The target was a CdiI immunity protein domain-containing protein from Gammaproteobacteria, possibly a single domain of it: MSEVLDYFFDAYFHQDWRDDYGSSFEAAEDFAKTEPAEAKTHLTSALSGLLEREKLPQDTLNGLGGNFKPESENMEVREWVIKVIEILSTS

The starting binder was a nanobody of 126 residues: EVQLVESGGGLVQPGGSLRLSCAASGRTVSFLLMAWYRQAPGKGRELVAGIVGESKLIYADSVKGRFTISRDNAKNTLYLQMNSLRPEDTAVYYCAAIVWQYDDDDPSTLVPRLYWGQGTLVTVSS

This is the structural model for those sequences.
């Protein structure tokens, strides 16, 4: 499970990710369109696990290797996670 | 299978109040999220308010202090109390749930599934 999170943030939120995506949600949409269905299911489950944590600091994504802070898009981290799950759950 | 049925939408003047209800039915293992979303004409669907697990509340900044989400566990019903309504609150409001369910292909594993209601229209206009 955590391996899919590492892959997601490493591949889609790398140091220069904003050259390819206009927003974090464009990156998530590209994952949903491009990756195998199994990867989408694994990522959705991993993100759902994050959502359940009692504490989820705003810098959680940076700790997972992502070059993205949810507050740069005016979002609390749980709100961001929920939106990504929504994207992954709707093709 | 989970079914969500919204009610309580309608026409209201600016400054008014409405209370939305969402009755949940069907078999679940547990709710990860029960939430209200809205979609205004020509816009994407956005999260308005949510309850994560049993008690962790989330509100969009645009509704903080005006809207209150709550749940009656005995009735399996989610509510949204909307006060101080503004014309920009006009939208179709959707109930949504993320539910942990056993995987058909691996019944020892829980997977999350997202369910939506049909929506209820809220119009705020003078």
């Amino acid at each position: 499970m955590s391996e899919v999170l590492d892959y997601f943030f490493d591949a889609y939120f790398h140091q220069d990710w904003r050259d390819d995506y206009g927003s974090s949600f464009e990156a998530a949409e590209d994952f949903a369109k491009t990756e195998p269905a199994e990867a989408k299911t694994h990522l959705t489950s991993a993100l759902s696990g994050l959502l359940e944590r009692e504490k989820l600091p705003q810098d959680t994504l940076n700790g997972l290797g992502g070059n993205f802070k949810p507050e740069s898009e005016n979002m609390e981290v749980r709100e961001w996670v929920i939106k990504v799950i929504e994207i992954l759950s709707t093709s | 299978e989970v079914q969500l049925v919204e009610s309580g939408g309608g026409l209201v003047q600016p400054g008014g109040s409405l209370r939305l209800s969402c009755a949940a039915s069907g078999r679940t293992v547990s709710f990860l999220l029960m939430a209200w979303y809205r979609q205004a004409p020509g816009k994407g669907r956005e999260l308005v308010a949510g309850i994560v697990g049993e008690s962790k509340l989330i509100y969009a900044d645009s509704v903080k202090g005006r809207f209150t989400i709550s749940r009656d566990n005995a009735k399996n019903t989610l509510y949204l109390q909307m006060n101080s309504l503004r014309p920009e609150d006009t939208a179709v409001y959707y109930c949504a749930a993320i539910v942990w369910q056993y995987d058909d292909d691996d019944p020892s594993t829980l997977v999350p599934r997202l369910y939506w209601g049909q929506g209820t229209l809220v119009t705020v206009s003078s």

Residues are numbered sequentially along each chain, not by an antibody scheme. The site on the target was mostly helical, with one stretch running from Ala37 to Glu52 and another from Arg78 to Ser89, followed respectively by the loop residues Arg53 and Glu54, and Thr90 and Ser91. It mixed small polar side chains (Thr41, Thr44, Ser45, Ser48) with hydrophobic ones (Leu51, Ile82, Ile85) and charged ones (Glu52, Arg78, Glu86).

Each round made one or more swaps in the working design, the best binder up to that point. Every structure, and every verdict on whether a swap helped, hurt or left binding alone, was computed rather than measured.

## Round 1: position 100

The first swap put glycine in place of Trp100, in the binder's CDR3 loop. The tryptophan lay against the target's Ser48 and Glu52 and formed a hydrogen bond with the latter.

The variant ranked far worse. Glycine made no lasting contact, the binder shifted, and its Leu32 lost hold of the target's Ser48, Leu51 and Glu52. The large ring had probably helped to seat neighboring residues as well.

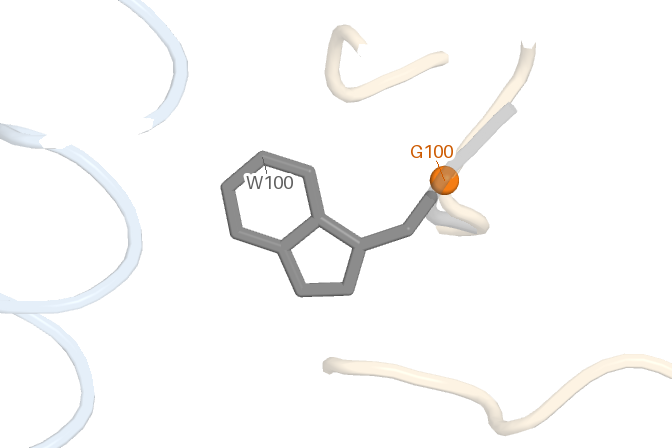
Glycine in place of Trp100, with the old binder laid onto the new pose; old side chains are gray, new ones orange and target residues blue, though none is near enough to appear here. Throughout, dashed lines are the polar contacts of just the one model drawn; the text counts only contacts that most of the models share.

## Round 2: positions 32 and 110

Valine went in place of Leu32 in CDR1, and isoleucine in place of Leu110 in CDR3. Leu32 touched the target's Ser48, Leu51 and Glu52, while Leu110 had no consistent partner.

The predicted effect was positive, and this became the working design. Val32 kept Ser48 and Glu52, and Ile110 still made no stable contact. The binder's framework residue Tyr37 gained a hydrogen bond to the target's Glu86. Trp100 traded its packing against the target's Glu52 for Ser45, and the binder's Pro112 left Ser48. Slightly different hydrophobic shapes may have let the interface settle, but neither swap could be credited alone.

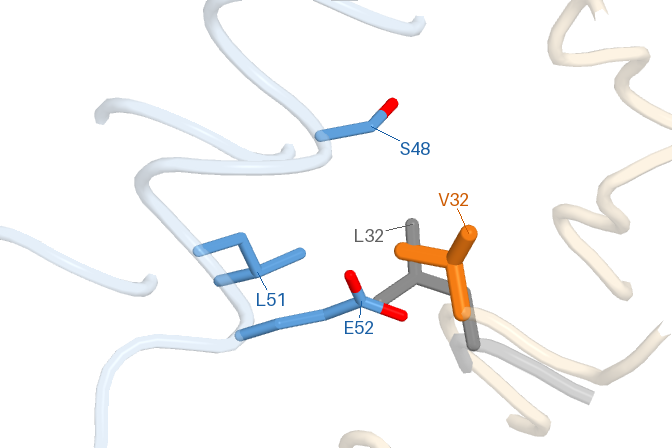
Valine in place of Leu32, beside target Ser48, Leu51 and Glu52.

## Round 3: position 58

Arginine was tried in place of Ile58, a CDR2 residue resting against the target's Arg78 and Glu79.

This was computed to be strongly unfavorable, and no reliable binding arrangement emerged. Isoleucine can lie along the hydrocarbon part of Arg78, whereas a second positive charge would probably be repelled.

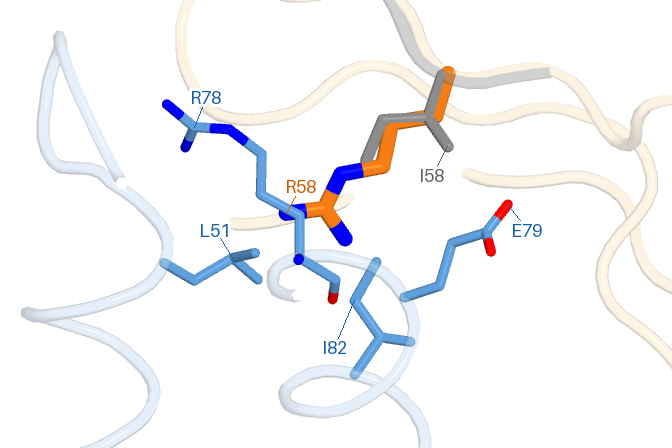
Arginine in place of Ile58, laid onto the earlier pose near target Leu51, Arg78, Glu79 and Ile82.

## Round 4: positions 32 and 111

This round put lysine in place of Val32 and threonine in place of Val111. The first valine contacted the target's Ser48 and Glu52, and the second, in CDR3, its Thr41.

The pair was far inferior by the score, and the binder could not be placed with confidence. Both swaps made a hydrophobic contact more polar, and either could have been responsible. Any attraction between lysine and Glu52 was apparently insufficient.

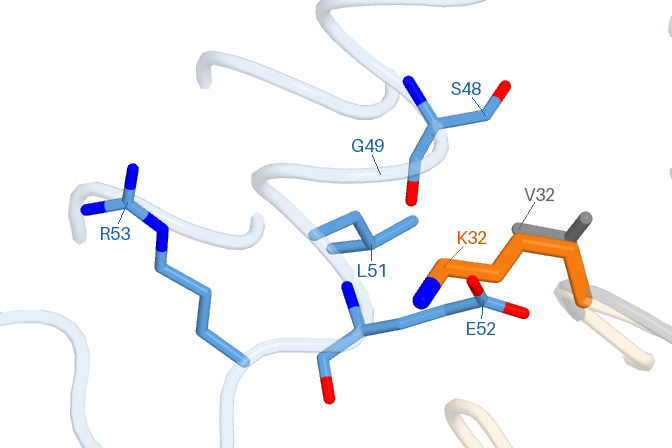
Lysine in place of Val32, laid onto the earlier pose near target Ser48, Leu51, Glu52 and Arg53.

## Round 5: position 32

Serine in place of Val32 changed only the CDR1 side chain that met the target's Ser48 and Glu52.

The design ranked far worse, leaving its position on the target uncertain. Serine is smaller and more polar than valine, which suggested that this position needed some nonpolar bulk even opposite polar residues.

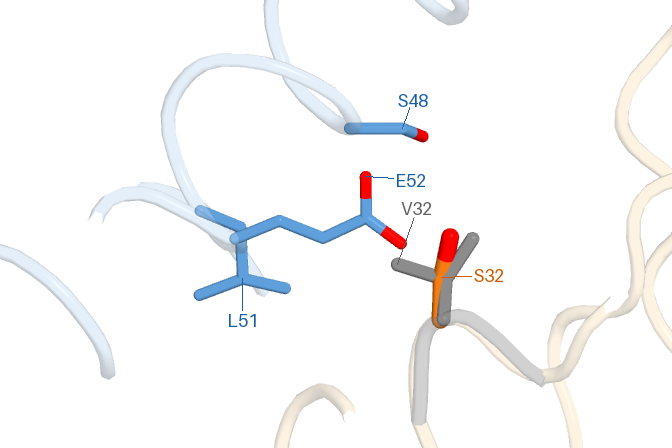
Serine in place of Val32, laid onto the earlier pose near target Ser48, Leu51 and Glu52.

## Round 6: positions 56 and 100

Arginine in place of Lys56 came with asparagine in place of Trp100. Lys56, in CDR2, lay against the target's Arg78 despite their like charges. Trp100 covered the target's Ser45 and Ser48 and hydrogen-bonded to Glu52.

The predicted effect was strongly negative. Arg56 met Arg78 much as lysine had, but Asn100 only grazed Glu52. The binder's Tyr37 lost its bond to the target's Glu86, although Pro112 regained Ser48. Loss of the ring seemed the likelier cause, though the swaps were not separated.

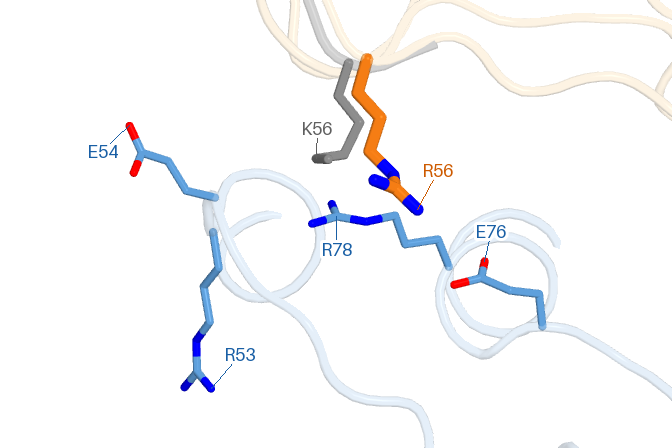
Arginine in place of Lys56, with target Arg53, Glu54, Glu76 and Arg78.

## Round 7: positions 32 and 114

Alanine went in place of Val32, and phenylalanine in place of Leu114. Val32 touched the target's Ser48 and Glu52, and Leu114, in CDR3, its Glu86 and Ser89.

By the score, the result was greatly inferior, and it yielded no trustworthy pose. Alanine may have filled too little space, phenylalanine too much, or both.

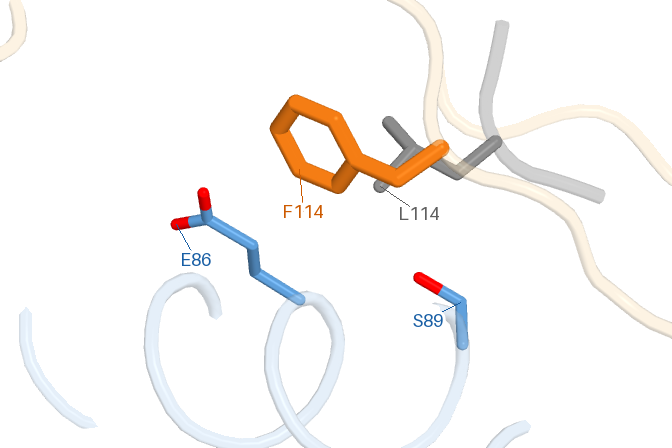
Phenylalanine in place of Leu114, with target Glu86 and Ser89.

## Round 8: position 100

Phenylalanine was tried in place of Trp100, whose ring lay over the target's Ser45 and Ser48 and hydrogen-bonded to Glu52.

The swap was computed to be favorable and entered the working design. The binder shifted, setting Phe100 against the target's Thr41, Thr44 and Ser45. Its Val32 moved from the target's Ser48 and Glu52 to Thr44, and its Leu33 drew back from Ile82. Lys56 gained contact with the target's Glu52 and a salt bridge to Glu54. A compact, wholly nonpolar ring plausibly suited the threonine methyl groups, and the new arrangement apparently outweighed the lost hydrogen bond.

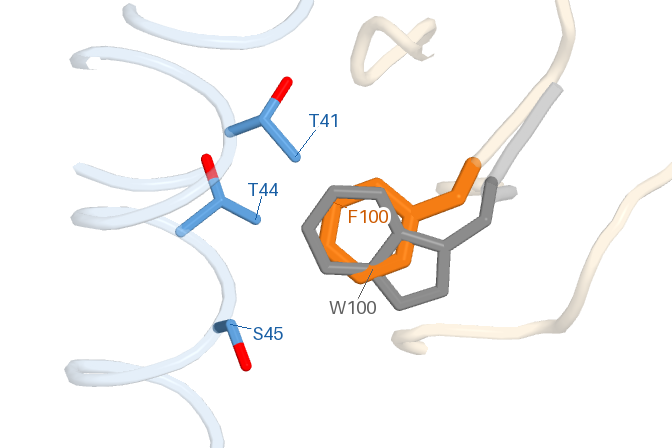
Phenylalanine in place of Trp100, with the old binder laid onto the new pose beside target Thr41, Thr44 and Ser45.

## Round 9: position 33

Glutamine went in place of Leu33, a CDR1 residue that now only brushed the target's Ile82.

The variant ranked far worse, with no dependable placement on the target. So faint a contact did not explain the loss; leucine may have supported the binder's own loops.

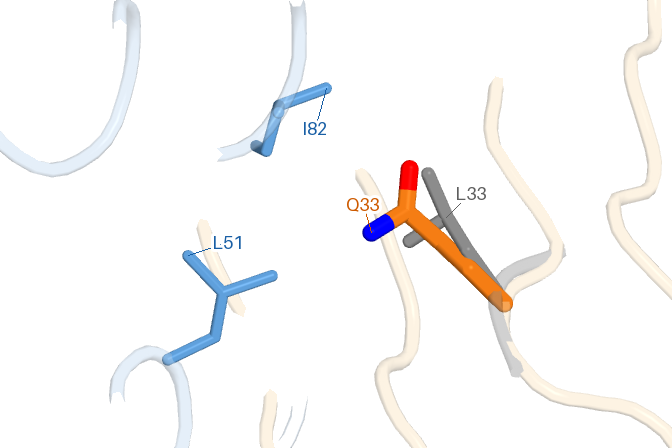
Glutamine in place of Leu33, laid onto the earlier pose near target Leu51 and Ile82.

## Round 10: position 111

Isoleucine in place of Val111 enlarged a CDR3 side chain that lightly touched the target's Ala37 and Thr41.

The predicted effect was neutral, so valine stayed. Isoleucine made the same glancing contacts, suggesting that its extra carbon found nothing to fill.

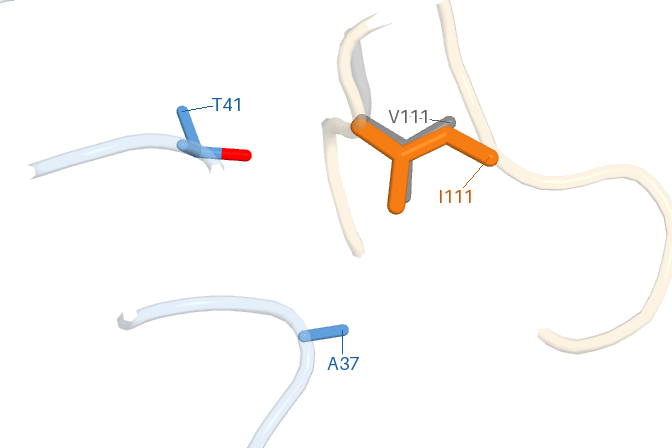
Isoleucine in place of Val111, with target Ala37 and Thr41.

## Round 11: position 52

This round put arginine in place of Val52, the CDR2 residue that sat against the target's Leu51.

The change was computed to be highly unfavorable, and no convincing complex formed in the model. A long, charged side chain was probably hard to accommodate where two hydrophobic groups had met.

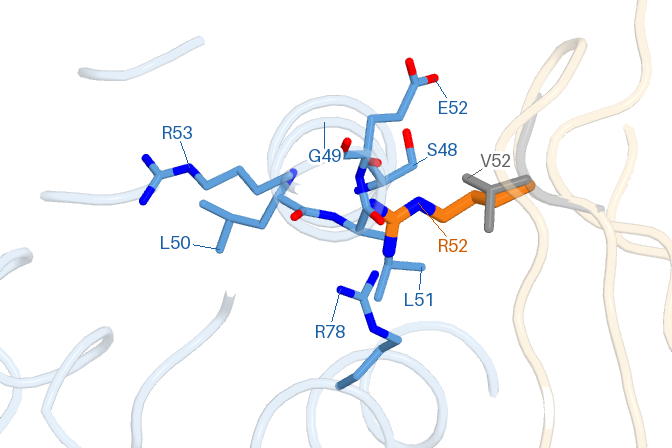
Arginine in place of Val52, laid onto the earlier pose near target Ser48 through Arg53, and Arg78.

## Round 12: position 100

Tyrosine in place of Phe100 added a hydroxyl to the ring lying on the target's Thr41, Thr44 and Ser45.

It proved far inferior by the score. The pose shifted, taking Tyr100 to the target's Ser48 and Glu52, with a hydrogen bond to the latter. The binder's Val32, Leu33 and Lys56 returned to the target's Ser48, Ile82 and Arg78, respectively, and Tyr37 lost its bond to Glu86. The hydroxyl may have drawn the ring toward tryptophan's former site, gaining a hydrogen bond at the expense of the wider fit.

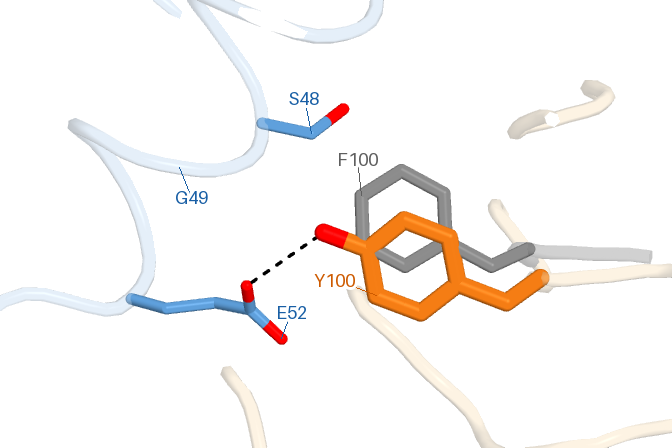
Tyrosine in place of Phe100, with the old binder laid onto the new pose beside target Ser48, Gly49 and Glu52.

## Round 13: positions 32 and 113

Leucine went in place of Val32, and tryptophan in place of Arg113. Val32 contacted the target's Thr44, while Arg113, in CDR3, skimmed its Ser89 and Ser91.

The pair ranked worse and was dropped. Leu32 met the target's Ser48, and Trp113 its Thr90. The binder's Ile58 and Val111 gained contacts with the target's Leu51 and Ala37, and Pro112 made a backbone hydrogen bond to Thr90. However, Phe100 lost the target's Ser45, and Leu114 lost both its packing and its backbone bond with Ser89. Those losses may have outweighed the gains, though neither swap could be singled out.

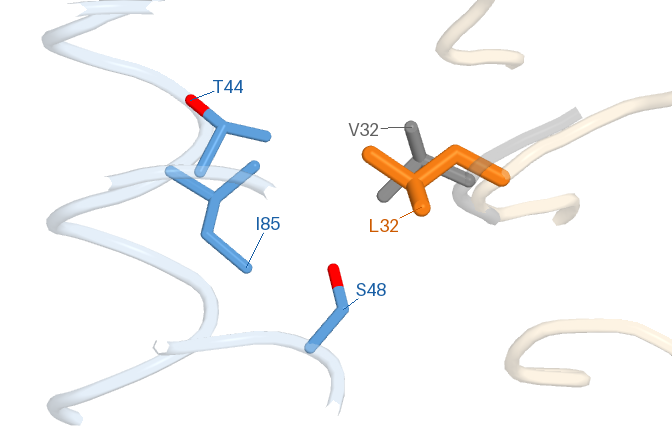
Leucine in place of Val32, with target Thr44, Ser48 and Ile85.

## Round 14: positions 109 and 113

Isoleucine in place of Thr109 accompanied lysine in place of Arg113. Both CDR3 residues made only faint contacts, Thr109 with the target's Ala37 and Arg113 with its Ser89 and Ser91.

The score was essentially unchanged, and neither swap was kept. Ile109 reached the target's Glu38 and Lys113 grazed Ser89, while the binder's Leu114 lost contact with Glu86. Small gains and losses may have cancelled.

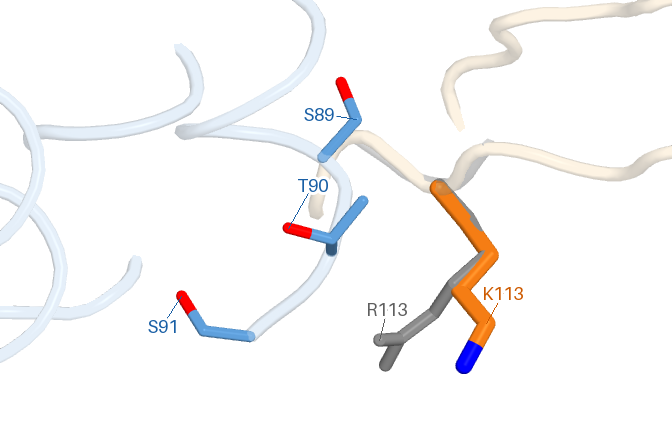
Lysine in place of Arg113, with target Ser89, Thr90 and Ser91.

## Round 15: position 100

Aspartate was tried in place of Phe100, the ring covering the target's Thr41, Thr44 and Ser45.

The predicted effect was sharply negative. Asp100 found no steady partner. The binder's Lys56 lost the target's Glu52 and its salt bridge with Glu54, and Leu114 lost Glu86. A short, charged group probably could not replace the ring's broad surface, particularly on an acidic target.

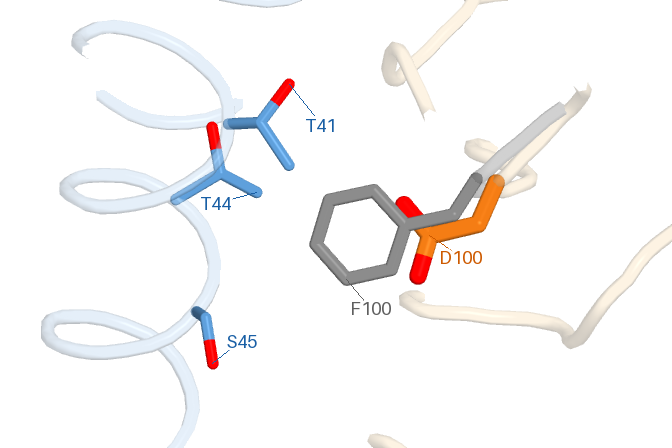
Aspartate in place of Phe100, with target Thr41, Thr44 and Ser45.

## Round 16: position 58

Lysine went in place of Ile58, which leaned on the target's Arg78.

This ranked far worse, and the binding pose became uncertain. As with arginine earlier, the likely trouble was exchanging a hydrophobic contact for a positive charge beside Arg78.

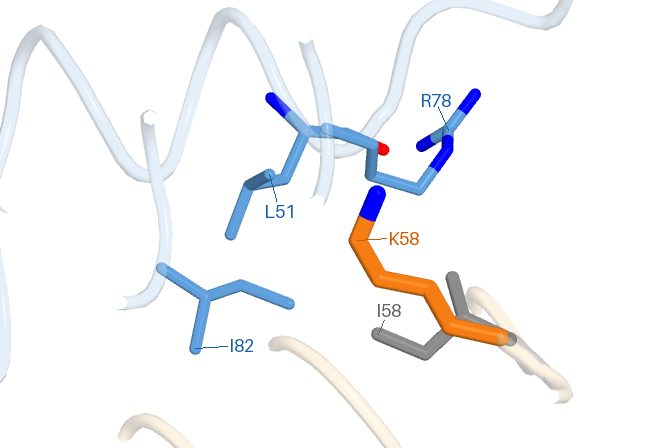
Lysine in place of Ile58, laid onto the earlier pose near target Leu51, Arg78 and Ile82.

## Round 17: position 113

Asparagine in place of Arg113 removed a charge from a residue just within reach of the target's Ser89 and Ser91.

The variant ranked about level with the working design, which kept arginine. Asn113 still brushed Ser89, so neither length nor charge seemed important here.

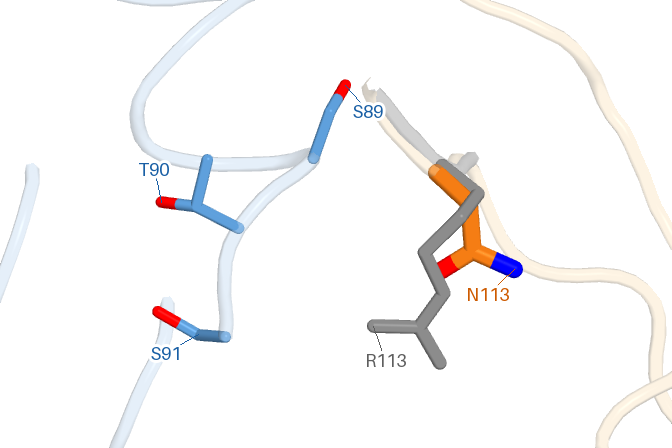
Asparagine in place of Arg113, with target Ser89, Thr90 and Ser91.

## Round 18: position 112

Arginine was put in place of Pro112, a CDR3 residue nestled among the target's Lys40, Thr41, Thr44 and Ser89.

The swap was computed to be very unfavorable, and the binder had no well-defined position. Proline probably both fitted this space and stiffened the loop, whereas arginine brought bulk and a positive charge near Lys40.

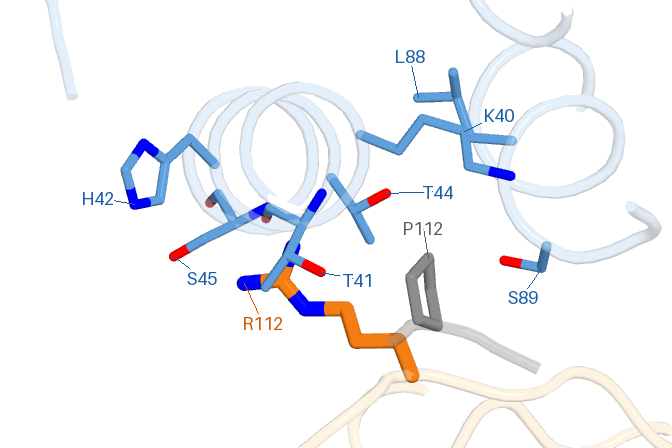
Arginine in place of Pro112, laid onto the earlier pose near target Lys40, Thr41, Thr44, Leu88 and Ser89.

## The resulting design

The best design overall was the one from round 8: EVQLVESGGGLVQPGGSLRLSCAASGRTVSFVLMAWYRQAPGKGRELVAGIVGESKLIYADSVKGRFTISRDNAKNTLYLQMNSLRPEDTAVYYCAAIVFQYDDDDPSTIVPRLYWGQGTLVTVSS

It carried valine in place of Leu32, phenylalanine in place of Trp100 and isoleucine in place of Leu110. It ranked far better than the start, and its interface was predicted with confidence.

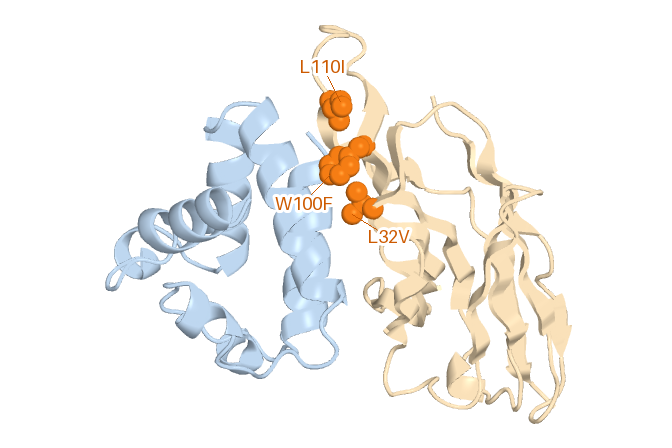
The whole final complex, with the target pale blue, the binder pale orange and the side chains that differ from the start as orange spheres.

Against this target, the predictions favored compact nonpolar side chains on the threonine-rich helix: phenylalanine at binder position 100, proline at 112 and valine at 32, although valine's advantage over leucine was never isolated. They also favored keeping the binder's Val52 against the target's Leu51, its Ile58 against Arg78, and its Leu33 despite little direct contact.

Other contacts completed the modelled interface without being tested singly. The binder's Ile98 lay on the target's Ile85 and Glu86, and its Leu114 on Glu86, Ser89 and Thr90. Hydrogen bonds joined the binder's Tyr37 to the target's Glu86, and the backbones of Ile110 and Leu114 to the target's Thr41 and Ser89. Lys56 formed a salt bridge with the target's Glu54 while remaining near the like charge of Arg78.

Binder positions 109, 111 and 113 tolerated some changes without predicted gain. The predictions argued against positive charges at 52, 58 and 112, against polar side chains at 32 and 33, and against either removing the ring at 100 or adding a hydroxyl to it.